User: One aspartate sits amid the leucine-rich strands of a site on my target, the C-terminal cupin domain of a type II phosphomannose isomerase from an Alphaproteobacteria bacterium. How does my starting nanobody meet it?

Target: MTLNTAINRVQRYACDLEAYKIGDSDTRPWGSYVVTGVGPLKDGSEYCEKTITLMPGKILSLQSHELRTELWRVEEGTLTVVLNRQRLTLNAGDTLNIPLRSVHCMANLTGYPCKVYEKQTGICREEDIIRYVDAYGRKAQTIDDAKASVTLYREILDEIKS

Starting nanobody: QVQLVESVGGLVQPGDSLRLSCAASGPRYRIGSMAWFRQVPGKEREFVSHINKLGITNYADSVEGRFTISRDSAKRTVYLQMNTLAPEDTAAYYCAANSIISIYASRESDYDSWGQGTLVTVSS

Computed backbone of the complex, before any changes:
Amino acid sequence: MTLNTAINRVQRYACDLEAYKIGDSDTRPWGSYVVTGVGPLKDGSEYCEKTITLMPGKILSLQSHELRTELWRVEEGTLTVVLNRQRLTLNAGDTLNIPLRSVHCMANLTGYPCKVYEKQTGICREEDIIRYVDAYGRKAQTIDDAKASVTLYREILDEIKS
Amino acid sequence: QVQLVESVGGLVQPGDSLRLSCAASGPRYRIGSMAWFRQVPGKEREFVSHINKLGITNYADSVEGRFTISRDSAKRTVYLQMNTLAPEDTAAYYCAANSIISIYASRESDYDSWGQGTLVTVSS
């Protein structure tokens, strides 16, 4: 099975899943999000825009996506990021590309809320999440390819706890 | 809107070194990533090197070990130090930029702003 064949199978399955709607929101242990935009693109793909509020001392799960890329812009505050083998710090105004299948997370190591604009491009479904580590007890998958990312995640989690 | 201006290239001998610079101007453009591409006449433009705002760099296999990309954030300038030049390095060199930080960006479509190009000739 080639990579393109695997992607096509996942895309057909994902079309049966509910797409995001403007106003969709949720409160999570780390903060909250609100969907602020959705729509088709000229090439037949979709986009979904969210505003994410990440509370002080919180970290999202370490995850990847099969069907979408993401663009993150820091609107307020300072964001700590794991992206594959890199630990990055982004300040307000910085924009970061999250490639397809990249292993990533965001964390707020400051004492103030951090706001992040996220634009997803591709097929945008909440269920398109592979979790590798989750600070809040949700089920996660461990794979060898993610070892460097998991190490960075655990270091950040230790800093939050200290 | 950003304007990218490459330094003047040159004519050099095999084994020589040459340093190119590219300065970005434009008061509202935030630079996330910058790159060098090159084009031999009659061929497609090819990736040379990339650097982002965070200092992460990438190189095409053909230049790794010989070329070094660097930046001066205060001057909004990227540099390409080209060592051990060979006739196959003869090309027009183009500076490119995008406001998005990427850890790897080797495709023309990864960049939204381009310089006019500068010619580097390595005599055969």

Advisor: All structures and binding outcomes here are computed predictions, not measurements. Numbering runs sequentially along each chain, without an antibody scheme.

That aspartate, target Asp94, forms salt bridges with binder Arg30 in CDR1 and Lys53 in CDR2. Also in CDR2, Leu54 rests on target Leu88, and Ile56 on target Gln86. In CDR3, Ile100 lies against target Leu71, Thr95, Leu96 and Asn97, Ile101 makes backbone hydrogen bonds with target Thr95 and Asn97, and Ile103 meets target Leu83.

User: Each step edits the running best nanobody. Assess whether phenylalanine in place of Leu54, with tyrosine in place of Ile100, damages binding.

Advisor: It does; predicted binding suffers badly. Leu54 touches target Leu88 and Ile100 fits beside target Leu71 and Leu96, but with both enlarged to aromatic rings the binder has no reliable placement. Crowding is plausible, though neither edit can be singled out.

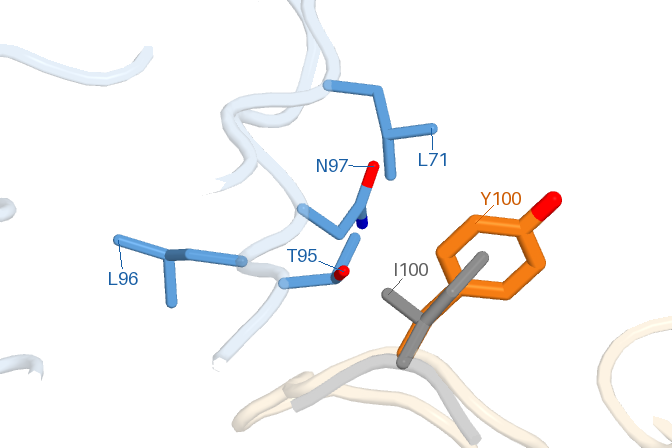
Tyrosine in place of Ile100, overlaid on the earlier pose, with the old side chain gray, the new one orange, and target Leu71, Thr95, Leu96 and Asn97 blue. Each close-up shows one of several predicted models, with close polar atoms joined by dashes; only those that persist from model to model count as bonds in the text.

User: Does tyrosine in place of Arg30, with asparagine in place of Ser102, make the binder stick better?

Advisor: No, modelled binding is far worse, and the pose is uncertain. Arg30 pairs with target Asp94 and hydrogen-bonds to the backbone of target Gly93, whereas Ser102 in CDR3 only grazes target Asn97. Tyrosine cannot supply the salt bridge, which makes it the likelier cause.

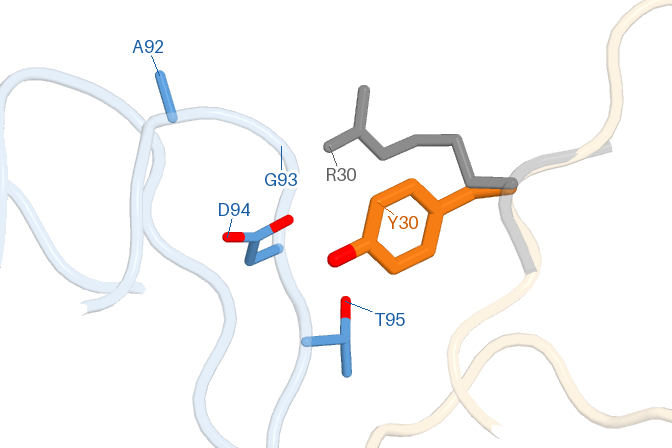
Tyrosine in place of Arg30, overlaid on the earlier pose near target Ala92, Gly93 and Asp94.

User: What's the verdict on serine in place of Ile100 and valine in place of Ile103?

Advisor: Unfavorable: much weaker predicted binding, with no dependable pose. Both edits remove nonpolar surface, one from beside target Leu71 and Leu96, the other from target Leu83. The smaller side chains may leave those leucines poorly covered.

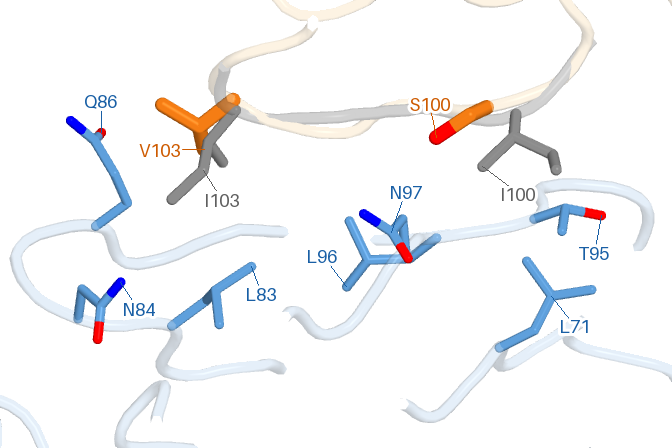
Serine in place of Ile100 and valine in place of Ile103, overlaid on the earlier pose near target Leu71, Leu83 and Leu96.

User: How does valine in place of Ile101, with leucine in place of Ile103, rank against the running best?

Advisor: Far below it in the predictions, without a settled pose. Ile103 touches target Leu83, while Ile101 lies along target Asp94, Thr95 and Leu96. Valine could make the same backbone hydrogen bonds, but its shorter side chain may support that pairing less well. This step cannot separate the two edits.

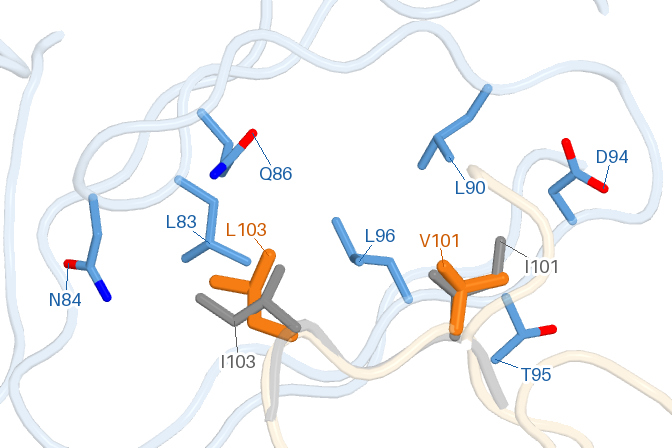
Valine in place of Ile101 and leucine in place of Ile103, overlaid on the earlier pose near target Leu83, Asp94, Thr95 and Leu96.

User: Assess whether phenylalanine in place of Leu54, with leucine in place of Ile103, damages binding.

Advisor: It doesn't; predicted binding improves, and this becomes the running best. Phe54 extends beyond target Leu88 to Thr89 and Leu90, and Leu103 keeps target Leu83 while adding Gln86. Binder Arg30 also gains a hydrogen bond to the backbone of target Ala92. A broader ring and a differently branched chain seem to cover these strands more fully. Both edits also appear in losing pairs, which shifts suspicion toward their partners there, Tyr100 and Val101.

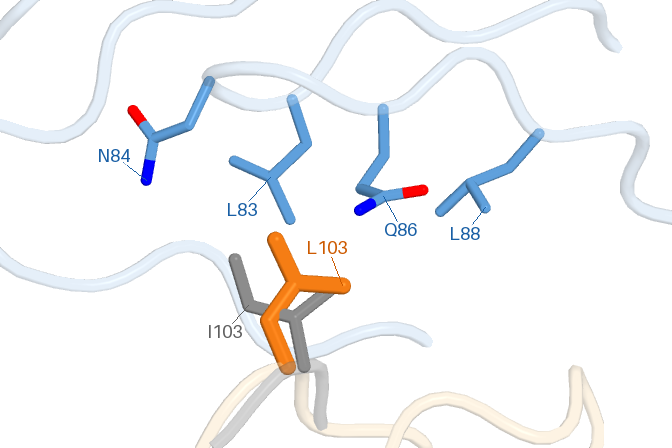
Leucine in place of Ile103, beside target Leu83, Asn84, Gln86 and Leu88.

User: Does threonine in place of Ser99, with glutamate in place of Leu103, make the binder stick better?

Advisor: No, computed binding is far worse, and no trustworthy pose emerges. Ser99 in CDR3 merely brushes target Thr95, but Leu103 sits against target Leu83 and Gln86. Burying a charge beside a leucine is costly, so glutamate is the stronger suspect.

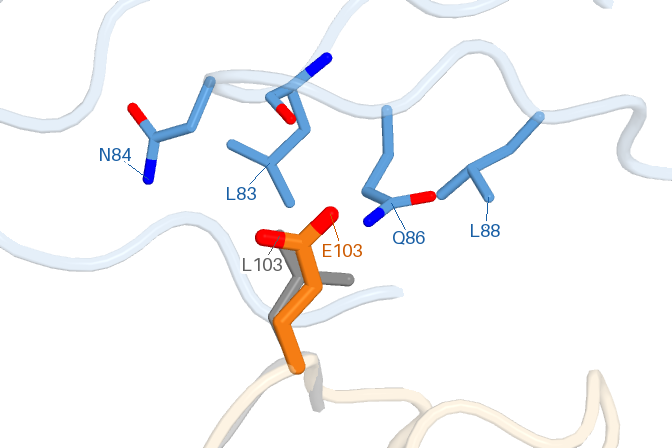
Glutamate in place of Leu103, overlaid on the earlier pose near target Leu83, Gln86 and Leu88.

User: What's the verdict on phenylalanine in place of Ser102 and tryptophan in place of Leu103?

Advisor: Unfavorable: weaker predicted binding. Phe102 presses on target Asn97, which serine hardly reaches, and Trp103 adds target Leu88 to Leu83 and Gln86. However, binder Ile101 loses its contact with target Asp94. The bulky rings may shift the loop, gaining contact at the expense of its central fit.

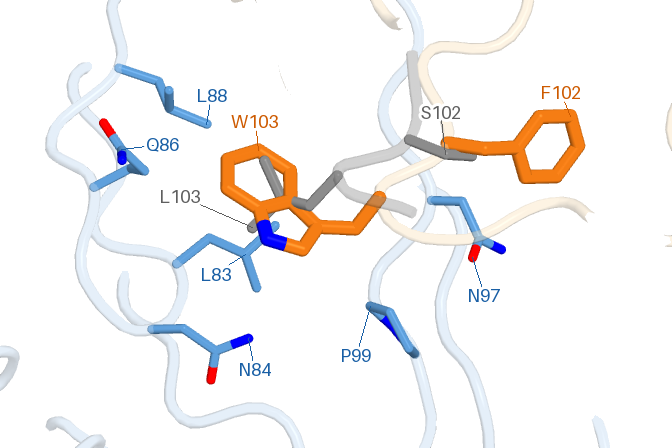
Tryptophan in place of Leu103 and phenylalanine in place of Ser102, beside target Leu83, Gln86, Leu88 and Asn97.

User: Where does asparagine in place of Phe54, with arginine in place of Ser102, rank?

Advisor: Far below the running best in modelled binding, with its placement unresolved. Small, polar asparagine is probably a poor substitute for a ring spanning target Leu88, Thr89 and Leu90. Arginine may also contribute by bringing bulk and charge near target Asn97.

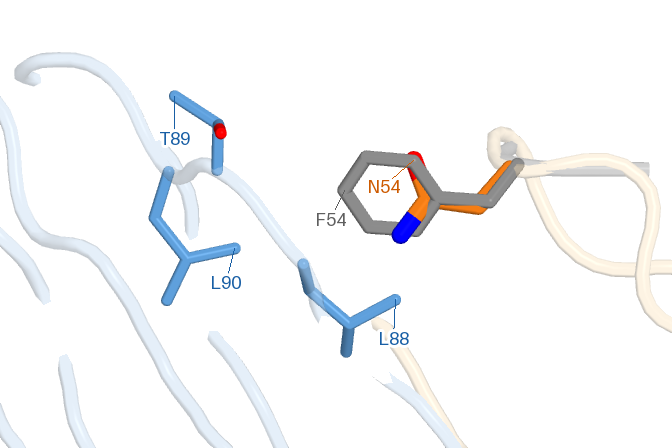
Asparagine in place of Phe54, overlaid on the earlier pose near target Leu88, Thr89 and Leu90.

User: Assess whether valine in place of Phe54, with threonine in place of Ile100, damages binding.

Advisor: It does; predicted binding falls sharply, leaving no convincing pose. Valine is nonpolar but probably too short to span target Leu88 and Leu90, and threonine brings a hydroxyl to where Ile100 meets target Leu71. Either or both could be responsible.

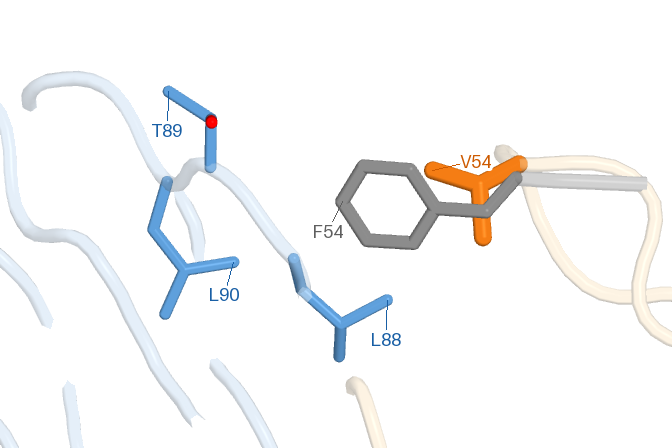
Valine in place of Phe54, overlaid on the earlier pose near target Leu88, Thr89 and Leu90.

User: Does serine in place of Arg30, with tyrosine in place of Ile100, make the binder stick better?

Advisor: No, binding is expected to be far worse, and the new contacts are unclear. Serine lacks arginine's charge for target Asp94 and its reach toward the backbone of target Ala92 and Gly93. Tyrosine may again be too large for the space by target Leu71.

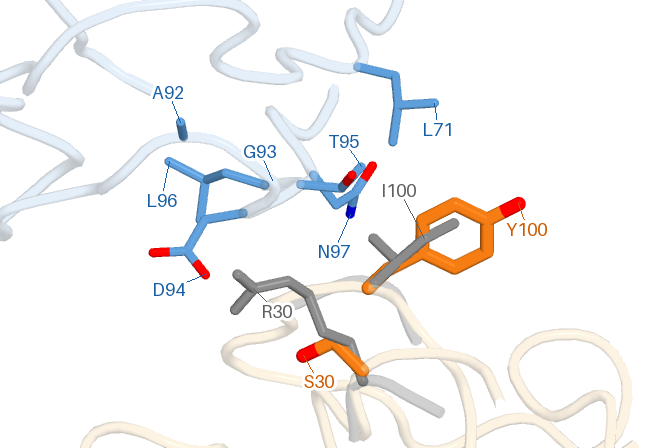
Tyrosine in place of Ile100 and serine in place of Arg30, overlaid on the earlier pose near target Leu71, Gly93, Asp94 and Asn97.

User: What's the verdict on tyrosine in place of Phe54 and asparagine in place of Ser99?

Advisor: Unfavorable: much weaker computed binding, with no reliable pose. Tyrosine adds just a hydroxyl, but that group may lack a hydrogen-bond partner beside target Leu88 and Leu90. Ser99 only skims target Thr95, though this step cannot clear its replacement.

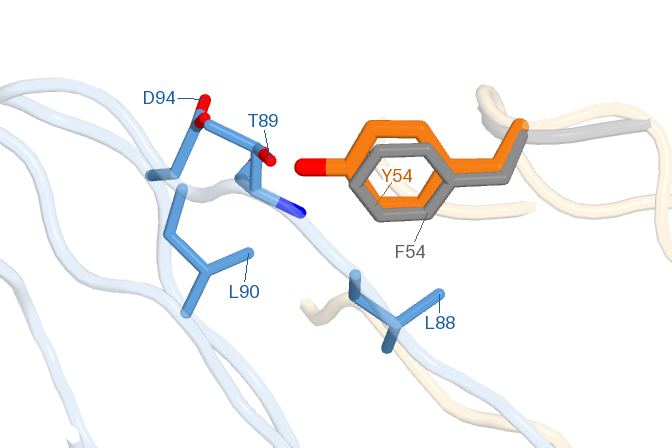
Tyrosine in place of Phe54, overlaid on the earlier pose near target Leu88, Thr89, Leu90 and Asp94.

User: How does threonine in place of Asn98, with glutamate in place of Asp110, rank against the running best?

Advisor: Above it in predicted binding, so both edits carry forward. Neither CDR3 position touches the target consistently, before or after. An effect on loop shape is possible, but the contacts don't explain the gain.

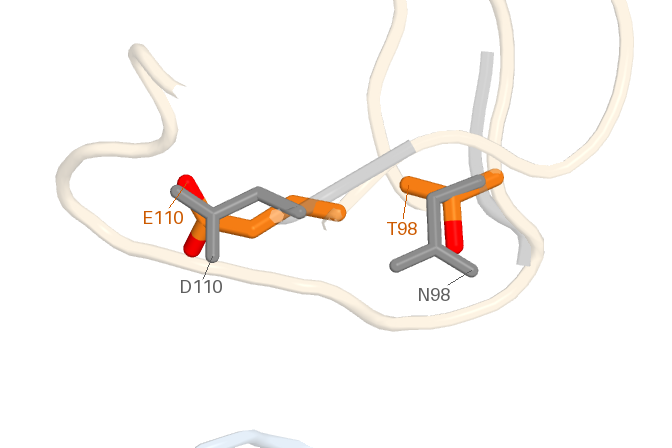
Threonine in place of Asn98 and glutamate in place of Asp110, with no target residue close enough to draw.

User: Assess whether leucine in place of Phe54, with isoleucine in place of Leu103, damages binding.

Advisor: It does; modelled binding suffers greatly. With the starting residues restored, position 54 retreats to target Leu88 alone and position 103 to target Leu83, while binder Arg30 loses its hydrogen bond to target Ala92. This reversal supports the value of the pair's wider coverage, without dividing the credit.

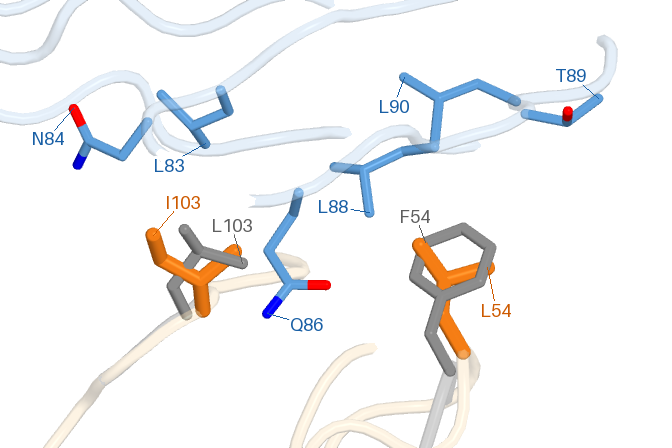
Isoleucine in place of Leu103 and leucine in place of Phe54, beside target Leu83, Gln86, Leu88 and Leu90.

User: Does alanine in place of Met34, with aspartate in place of Gly55, make the binder stick better?

Advisor: Yes, predicted binding improves, and both edits join the running best. Neither position 34 in CDR1 nor 55 in CDR2 has a lasting target contact in either design, and binder Arg30 even loses its hydrogen bond to target Gly93. The contacts leave this improvement unexplained.

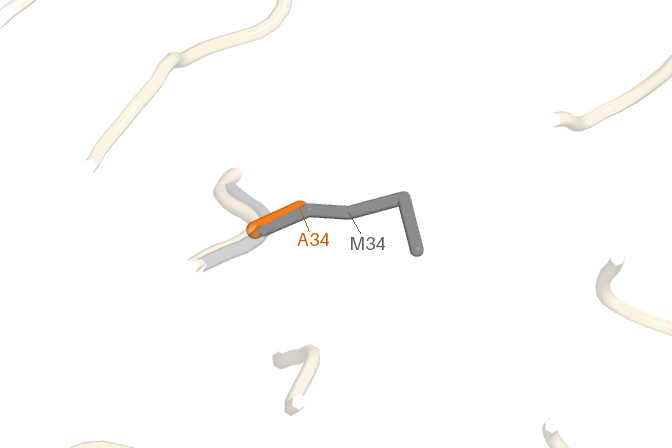
Alanine in place of Met34, with no target residue close enough to draw.

User: What's the verdict on leucine in place of Phe54 and glutamate in place of Tyr104?

Advisor: Unfavorable: weaker computed binding. Leu54 keeps target Leu88 but loses Leu90, while position 104 in CDR3 makes no consistent contact either way. Binder Arg30 regains its bond to target Gly93 and binder Leu103 picks up target Leu88, apparently too little to make up for the missing ring.

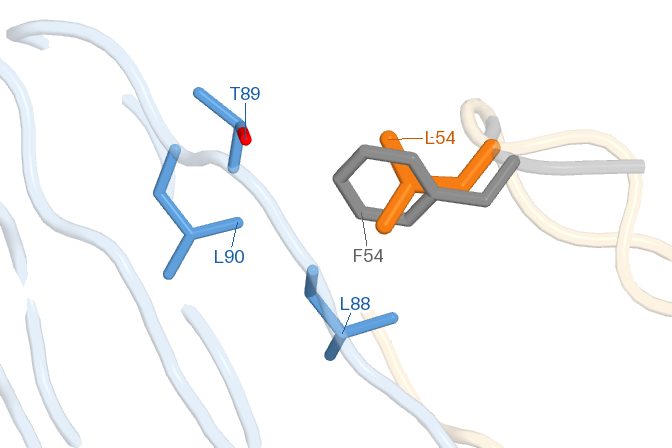
Leucine in place of Phe54, beside target Leu88, Thr89 and Leu90.

User: How does asparagine in place of Ser99, with glutamate in place of Tyr104, rank against the running best?

Advisor: Above it in predicted binding, and both edits are kept. Position 99 still only grazes target Thr95 and position 104 still has no regular partner, so the contacts offer no reason. The result does suggest that these edits' earlier losses owe more to the accompanying replacement of Phe54.

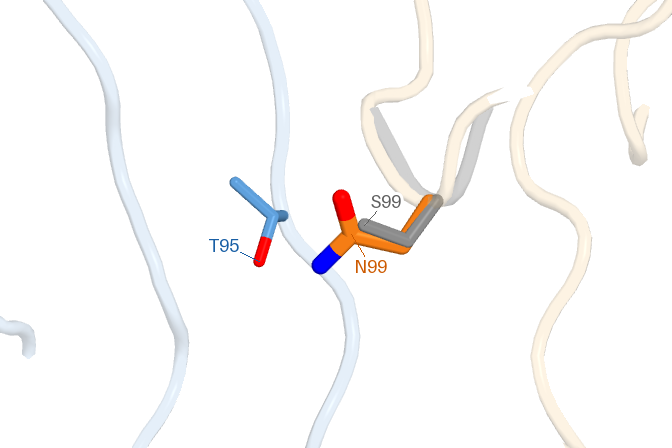
Asparagine in place of Ser99, beside target Thr95.

User: Which design is best overall?

Advisor: The current running best: QVQLVESVGGLVQPGDSLRLSCAASGPRYRIGSAAWFRQVPGKEREFVSHINKFDITNYADSVEGRFTISRDSAKRTVYLQMNTLAPEDTAAYYCAATNIISLEASRESEYDSWGQGTLVTVSS

It carries Ala34, Phe54, Asp55, Thr98, Asn99, Leu103, Glu104 and Glu110. Its interface is confidently modelled, and its predicted binding is far better than the starting nanobody's.

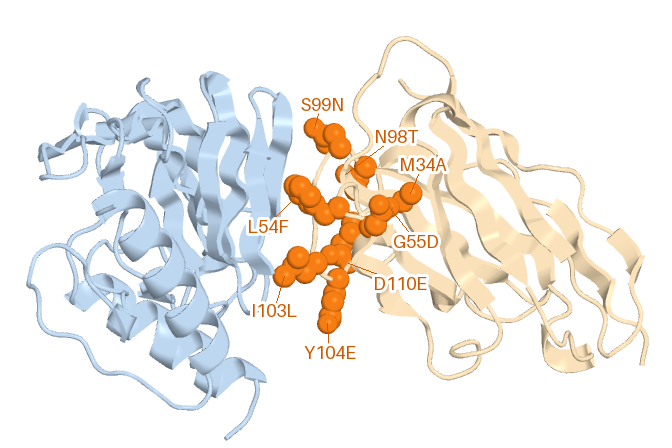
The whole final complex, with the target pale blue, the binder pale orange and side chains that differ from the start as orange spheres.

User: What does this target want from a binder?

Advisor: The predictions favor positive charges at its aspartate and closely fitted nonpolar side chains over its leucines. Binder Arg30 and Lys53 hold target Asp94, Ile101 pairs backbones with target Thr95 and Asn97, and Ile100 covers target Leu71 and Asn97. Binder Phe54 spans target Leu88 to Leu90, Leu103 covers target Leu83 and Gln86, and Ile56 adds to the contact with target Gln86.

They disfavor giving up binder Arg30, shortening Ile101, making position 100 polar or aromatic, making position 54 smaller or more polar, and putting charge or great bulk at 103. Every variant that replaces binder Ser102 also loses ground. Edits with little or no target contact can still improve predicted binding. Because all edits come in pairs, each single-position preference remains an inference.